# Substitutions in a minibinder against a cysteine methyltransferase

The target is a cysteine methyltransferase from the FCB group.

Target sequence: MNRTHHPSELFEEVLLAIESIPEGCVATYGQIAGIVGTGPRQVAQALRSCPDGRSVPWFRVINSAGKVSEHLSKDRQRELLEQEGIGLENDRVDLEVYGWSEDGE

Starting binder: SMYAEMIAEGLLAPGDDYENFPAGEDVRALRKYYRENGRELTREDAEAFARFLMSLGDEDVFLPPEEIVRKFVEYIAQ

Modelled complex:
């Protein structure tokens, strides 16, 4: 059996996609889900299950309204985004300015 | 989608791998619901559940697995 579709493959592909978001950009849960071929909930679950030793830029993932997560450390996410020069207004990121265009290049 | 197929096959297979399966909590919760209610988990139901999970919006990504199952059961009862 040379081909496997283990649950861990979905986990890894999601994390790899998130790791590909450039510094200074953000992506939505749905955008990452579309790249991988999964759903937004699976993206969020992969981030929750990420090993402590893996430095994944989780803070670059936001919802489609541009809001930082209410269910994660909102203040920490804001700080990390601002450190990359991503401006927030009312806890929202302007996706037209900072959104990752996976097909733009 | 390949991942929808993986979720459906996970629901139909006997094994669990909750530590490394992003949908594992939901798979377990749906199996539990079907078992507790004496329902057979058909391939049709497994595929419908996988599609349902994939269709959830960003607003629903953090809901507890039990709530996801409740929403699914209500969804298919329509």
């Amino acid at each position: 059996m040379n081909r496997t579709h283990h649950p861990s493959e979905l986990f890894e592909e999601v994390l790899l996609a998130i790791e590909s978001i450039p510094e200074g950009c953000v992506a939505t849960y749905g955008q990452i889900a579309g790249i991988v071929g999964t759903g937004p909930r699976q993206v969020a679950q992969a981030l929750r299950s990420c090993p402590d030793g893996r430095s994944v830029p989780w803070f670059r993932v936001i919802n489609s309204a541009g809001k930082v997560s209410e269910h994660l450390s909102k203040d920490r996410q804001r700080e990390l985004l601002e450190q990359e020069g991503i401006g927030l207004e009312n806890d929202r990121v302007d996706l037209e300015v900072y959104g990752w265009s996976e097909d733009g290049e | 989608s390949m991942y929808a197929e993986m979720i459906a096959e996970g629901l139909l297979a006997p094994g669990d791998d909750y530590e490394n399966f992003p949908a594992g909590e939901d798979v377990r919760a749906l199996r539990k619901y079907y078992r507790e209610n004496g329902r057979e988990l058909t391939r049709e139901d497994a595929e419908a559940f996988a599609r349902f999970l994939m269709s959830l919006g960003d607003e629903d990504v953090f809901l507890p697995p039990e709530e996801i199952v409740r929403k699914f059961v209500e969804y298919i009862a329509q």

All structures and outcomes here are computed by a structure prediction model, not measured, so real binding may differ.

## The binder's N-terminus and the loop after helix 3

Would p.Ser1Ala disrupt binding to the target? No, predicted binding looks undisturbed. The binder's Ser1 hydrogen-bonds to the backbone of target Gly37, whereas alanine makes no lasting contact. This bond at the chain's tip seems dispensable, but with nothing gained, serine stays.

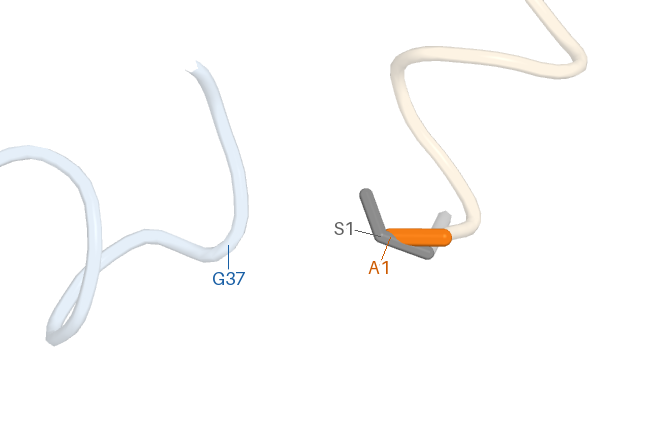
The p.Ser1Ala substitution near target Gly37, with the old side chain gray, the new one orange and the target blue. The close-ups each come from a single predicted structure, whose polar contacts are dashed; a bond that most other predictions lack is treated as absent in the text.

What's the verdict on p.Asp58Gln? Unfavourable, with weaker predicted binding. In the loop after helix 3, the binder's Asp58 rests against target Asn63 and hydrogen-bonds to the backbone of Ser64. With the longer, uncharged glutamine, the model cannot place the binder reliably, so any reason is tentative. Aspartate is retained.

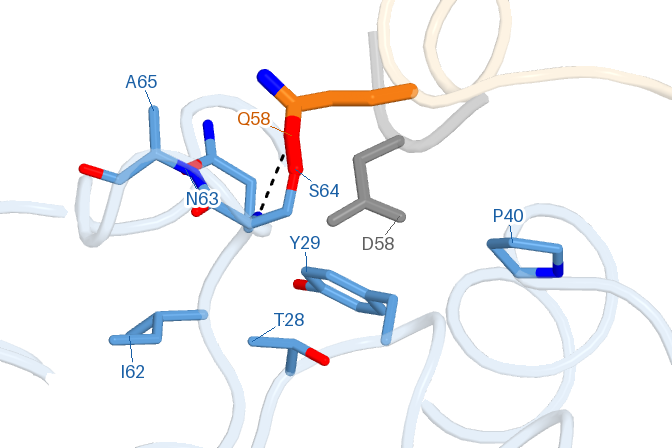
The p.Asp58Gln substitution with target Asn63, Ser64 and Ala65.

Is the binder worse after p.Val61Leu than the best design so far? No, it is predicted to bind better. Leucine keeps this loop's backbone hydrogen bond to target Arg41 and its contact with Pro40, while trading side-chain packing against Arg41 and Ala44 for Tyr29. Its extra reach probably suits that aromatic surface. Binder Glu25 also gains a salt bridge to target Arg41 and a hydrogen bond to Gln45. Leu61 is carried forward.

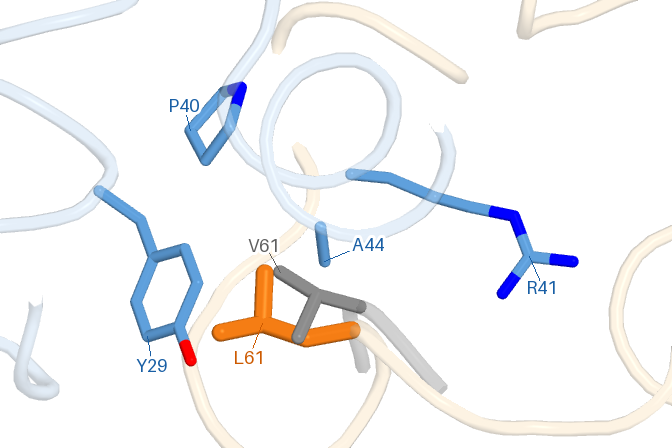
The p.Val61Leu substitution with target Tyr29, Pro40, Arg41 and Ala44.

## Helix 1 and the stretch leading into helix 2

Would p.Tyr3Trp disrupt binding? No, modelled binding holds steady. In helix 1, the binder's Tyr3 lies against target Leu10, Gly37 and Thr38. Tryptophan gives up Gly37 and adds Val14, Val36 and Gln42. The larger ring fits but brings no evident benefit, so tyrosine remains.

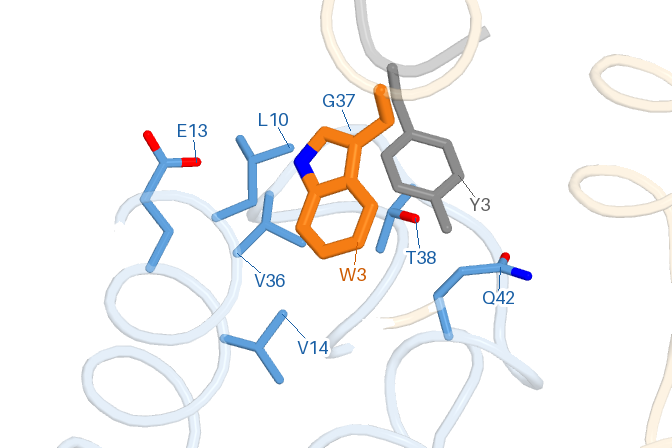
The p.Tyr3Trp substitution with target Leu10, Val14, Val36, Thr38 and Gln42.

How does p.Gly10Ile fare? Favourably: predicted binding improves. The binder's Gly10 has no stable target contact, while isoleucine reaches target Pro7. Binder Ser1 regains its bond to target Gly37, though Tyr3 leaves Thr38. The gain could come from hydrophobic contact or from replacing a flexible glycine in helix 1. Ile10 joins the best design so far.

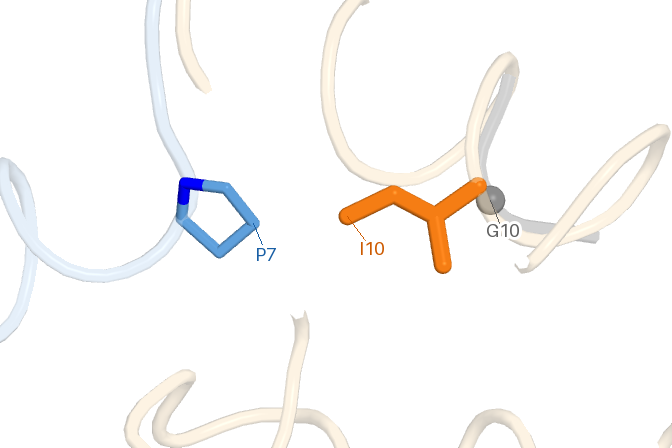
The p.Gly10Ile substitution beside target Pro7.

Does p.Pro22Asp make a worse binder than the best design so far? Yes, it is expected to bind far worse. From the loop before helix 2, the binder's Pro22 nestles among target Leu10, Phe11, Gln42 and Ala46, and its backbone hydrogen-bonds to Gln45. Aspartate keeps only Gln42. Burying a charge in this largely nonpolar patch is probably costly, and the substitution is dropped.

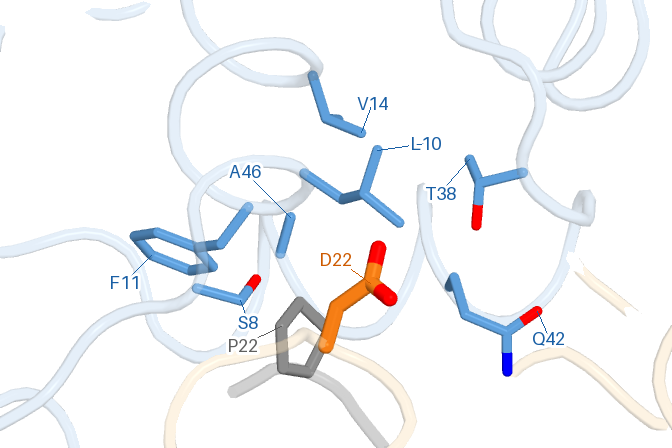
The p.Pro22Asp substitution with target Leu10, Phe11, Gln42 and Ala46.

Would p.Tyr3Leu disrupt binding? Yes, predicted binding weakens. Here the binder's Tyr3 touches target Leu10 and Val36 and hydrogen-bonds to Glu13, while leucine meets only Thr38. Since tryptophan is tolerated, a large aromatic ring probably matters more than tyrosine's hydroxyl. Tyr3 stays.

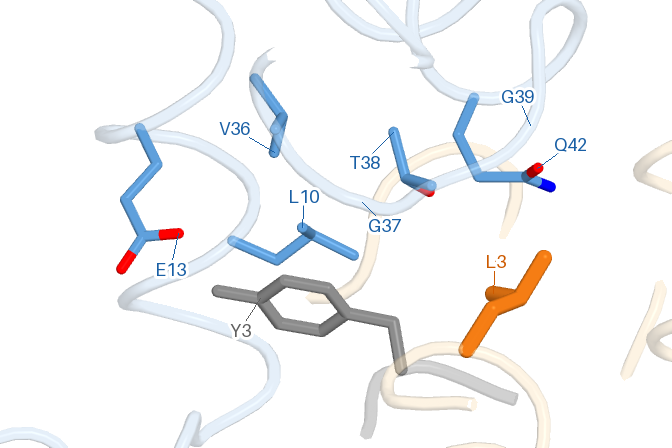
The p.Tyr3Leu substitution with target Leu10, Glu13, Val36 and Thr38.

What's the verdict on p.Phe21Leu? Unfavourable, as modelled binding is weaker. The binder's loop residue Phe21 spans target Pro7 and Leu10, but leucine reaches only Pro7. Binder Ile10 also slips off that proline. The broader ring seems to cover this hydrophobic patch better, and it is kept.

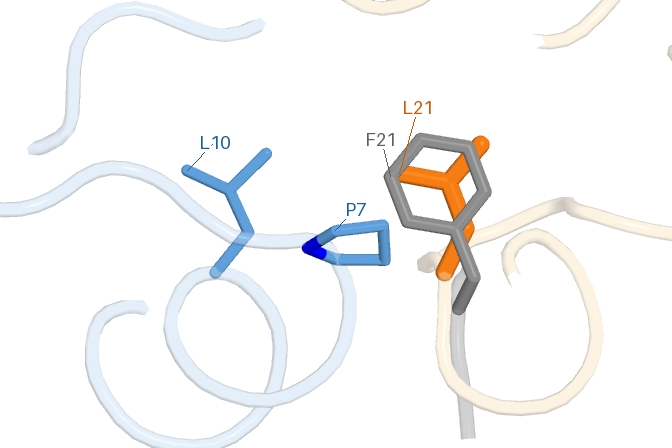
The p.Phe21Leu substitution with target Pro7 and Leu10.

Is the binder worse after p.Asp26Lys than the best design so far? Yes, far worse in the prediction. In helix 2, the binder's Asp26 forms a salt bridge with target Arg41 and a hydrogen bond with Gln45. The lysine variant has no dependable modelled position on the target. Repulsion between lysine and arginine is a likely cause, and Asp26 remains.

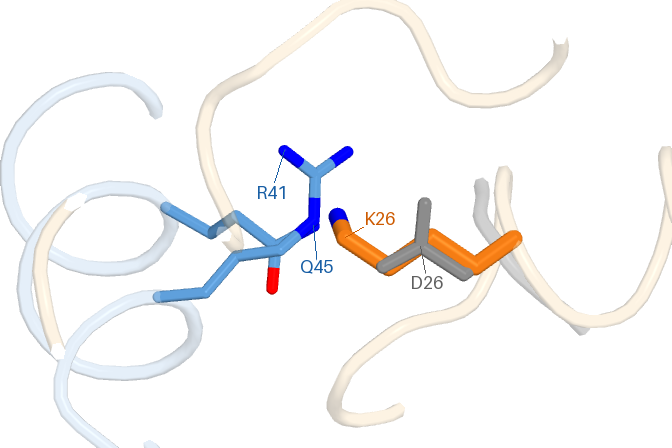
The p.Asp26Lys variant laid onto the earlier design's pose, with target Arg41 and Gln45.

## The loop between helices 3 and 4

Would p.Asp58Asn disrupt binding? Yes, predicted binding is badly disrupted. Yet asparagine, like the binder's Asp58, touches target Asn63 and hydrogen-bonds to the backbone and side chain of Ser64, so local contacts do not explain the drop. Elsewhere, binder Glu25 loses its bonds to target Arg41 and Gln45. With both amides faring worse, the negative charge may be what matters. Asp58 is kept.

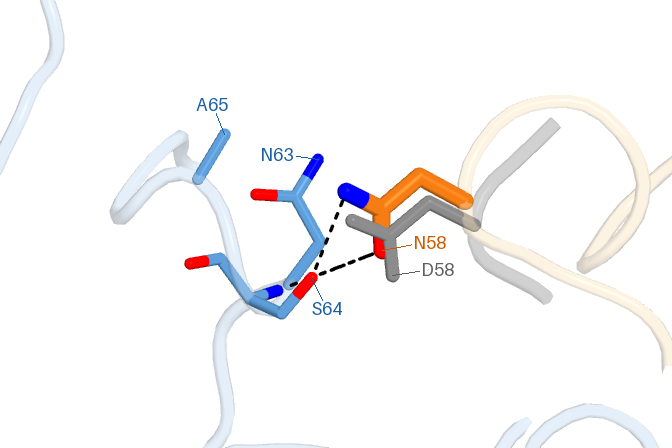
The p.Asp58Asn substitution with target Asn63, Ser64 and Ala65.

What's the verdict on p.Leu63Tyr? Neutral, with predicted binding essentially unchanged. The binder's residue 63 hydrogen-bonds to target Arg41 through its backbone, which either amino acid can supply. Leucine stays.

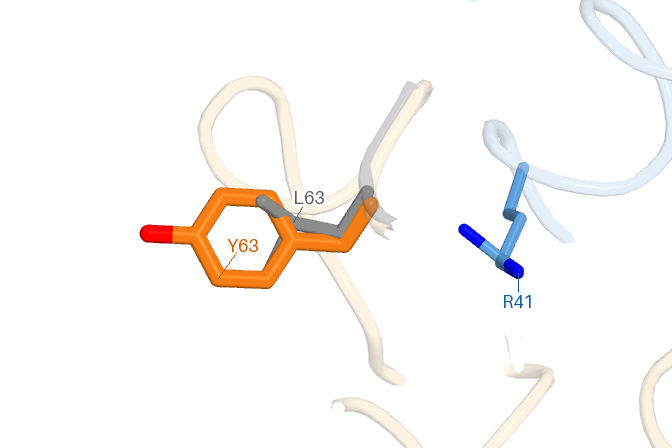
The p.Leu63Tyr substitution near target Arg41.

Does p.Phe62Leu leave the binder worse than the best design so far? No, it is expected to bind about the same. The binder's Phe62 sits against target Ala44 and His71, whereas leucine merely grazes Arg41. The ring's contacts apparently contribute little, although the round gives no reason to replace it.

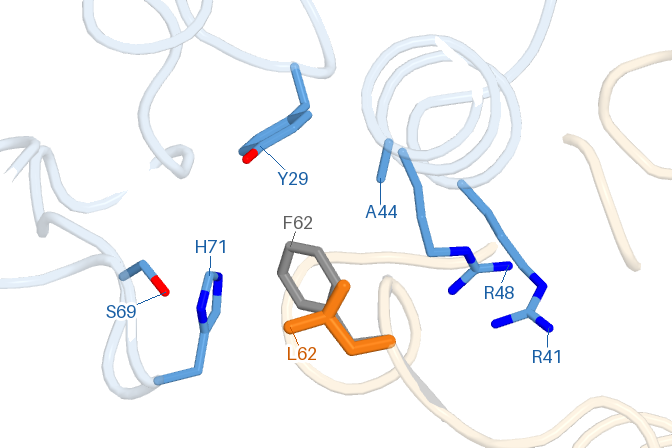
The p.Phe62Leu substitution with target Arg41, Ala44 and His71.

## The N-terminal region and the interface loops

Would p.Asn20Ala disrupt binding? Yes, modelled binding weakens. The binder's loop residue Asn20 only brushes target Pro7, Ser8 and Phe11, and alanine actually gains a backbone-to-backbone hydrogen bond with Ser8. However, binder Met6 loses target His5, and binder Glu25 loses its salt bridge to Arg41. Asparagine may help shape the loop, though the contacts cannot establish that. Asn20 is retained.

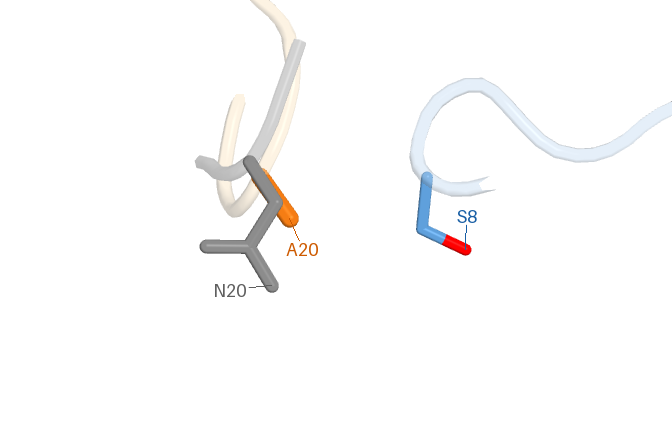
The p.Asn20Ala substitution beside target Ser8.

How does p.Ile10Val fare? Neutrally: predicted binding is much the same. Valine lacks the steady contact that the binder's Ile10 makes with target Pro7. That contact is therefore unlikely to explain the earlier gain alone, and having a side chain in place of glycine may matter more. Isoleucine stays.

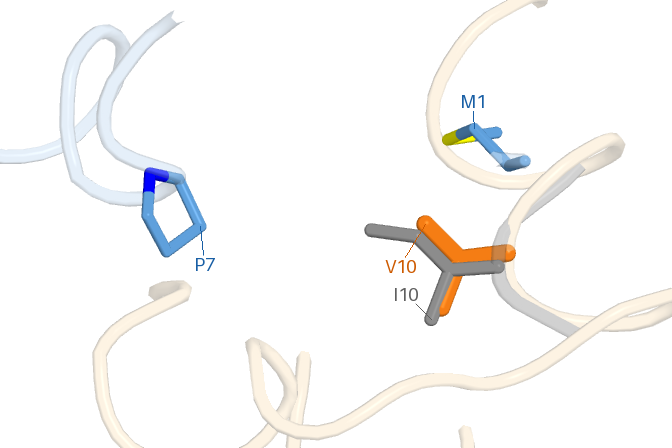
The p.Ile10Val substitution with target Met1 and Pro7.

Is the binder worse after p.Met2Lys than the best design so far? No, it is predicted to bind better. The binder's Met2, just before helix 1, contacts only target His5. Lysine keeps that contact, forms a salt bridge with Glu13, and lies against Gly37 with a backbone-to-backbone hydrogen bond. Binder Tyr3 also gains packing with target His5 and Glu13 and a bond to Leu10's backbone, while binder Ile10 leaves Pro7. The charge pair plausibly anchors the N-terminus. Lys2 is carried forward.

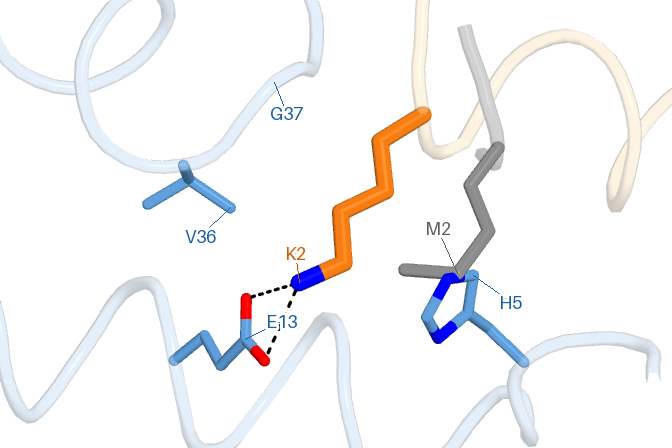
The p.Met2Lys substitution with target His5, Glu13, Val36 and Gly37.

Would p.Pro22Ala disrupt binding? No, it looks undisturbed in the model. Alanine loses the contact between binder Pro22 and target Phe11 but keeps Leu10, Gln42 and Ala46. Set beside the aspartate result, this suggests the site needs a compact nonpolar residue, not necessarily a ring. Proline remains.

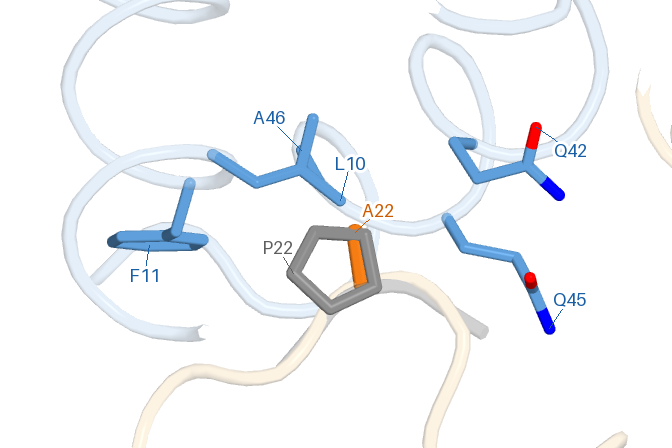
The p.Pro22Ala substitution with target Leu10, Phe11, Gln42 and Ala46.

What's the verdict on p.Pro64Asp? Neutral, with no clear shift in predicted binding. At this binder loop position, both residues make only glancing contact with target Arg41. Aspartate forms no salt bridge, probably because it is too far away, and is not adopted.

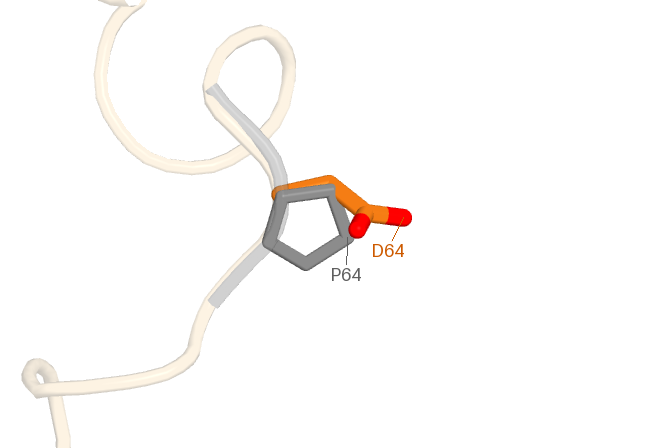
The p.Pro64Asp substitution, with no target residue close enough to be drawn.

Does p.Ala23Asp make a worse binder than the best design so far? Yes, it is expected to bind far worse. The binder's Ala23, in the loop before helix 2, tucks against target Gln42 and hydrogen-bonds through its backbone to Gln45. Aspartate loses both and meets Phe11 instead. As at position 22, a carboxylate seems ill suited to this close fit, possibly displacing the loop. Ala23 stays.

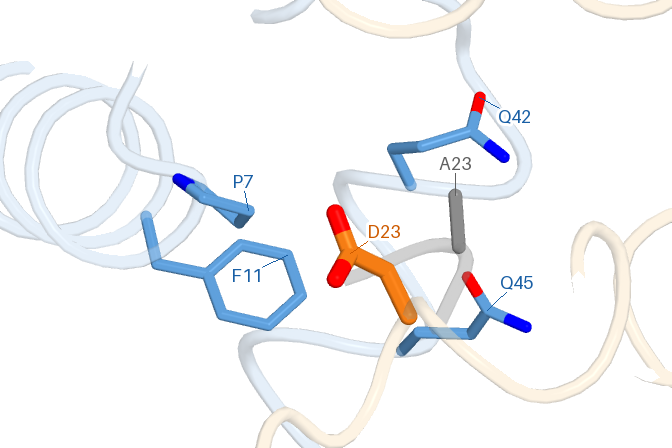
The p.Ala23Asp substitution with target Pro7, Phe11, Gln42 and Gln45.

## What the predictions favor

The overall best design carries p.Met2Lys, p.Gly10Ile and p.Val61Leu. It is predicted to bind far better than the starting design, with a confidently modelled interface.

Final binder: SKYAEMIAEILLAPGDDYENFPAGEDVRALRKYYRENGRELTREDAEAFARFLMSLGDEDLFLPPEEIVRKFVEYIAQ

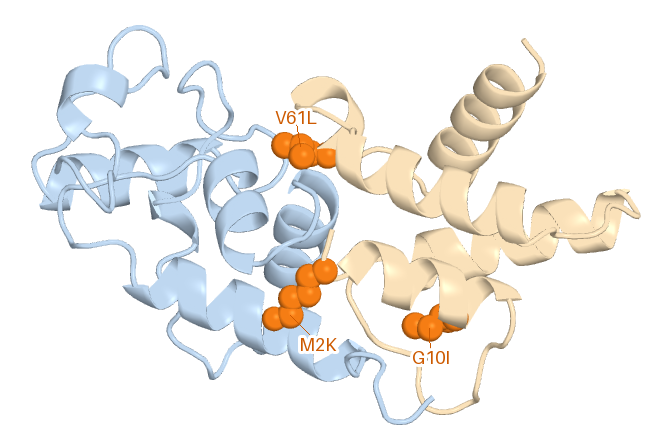
The whole final complex, with the target pale blue, the binder pale orange and the side chains that differ from the start as orange spheres.

Around target Pro7, Leu10 and Phe11, the predictions favor nonpolar cover: a large aromatic at binder position 3, phenylalanine at 21, proline or alanine at 22, and alanine at 23. They also prefer isoleucine or valine to glycine at binder position 10, and leucine to valine at 61, facing target Tyr29 and Pro40.

The favored polar residues are binder Lys2 opposite target Glu13, binder Asp26 opposite target Arg41 and Gln45, and binder Asp58 beside target Asn63 and Ser64. Binder positions 1 and 62 to 64 tolerate the substitutions tried.

The predictions argue against aspartate at binder positions 22 and 23, lysine at 26, an amide at 58, leucine at 3 or 21, and alanine at 20.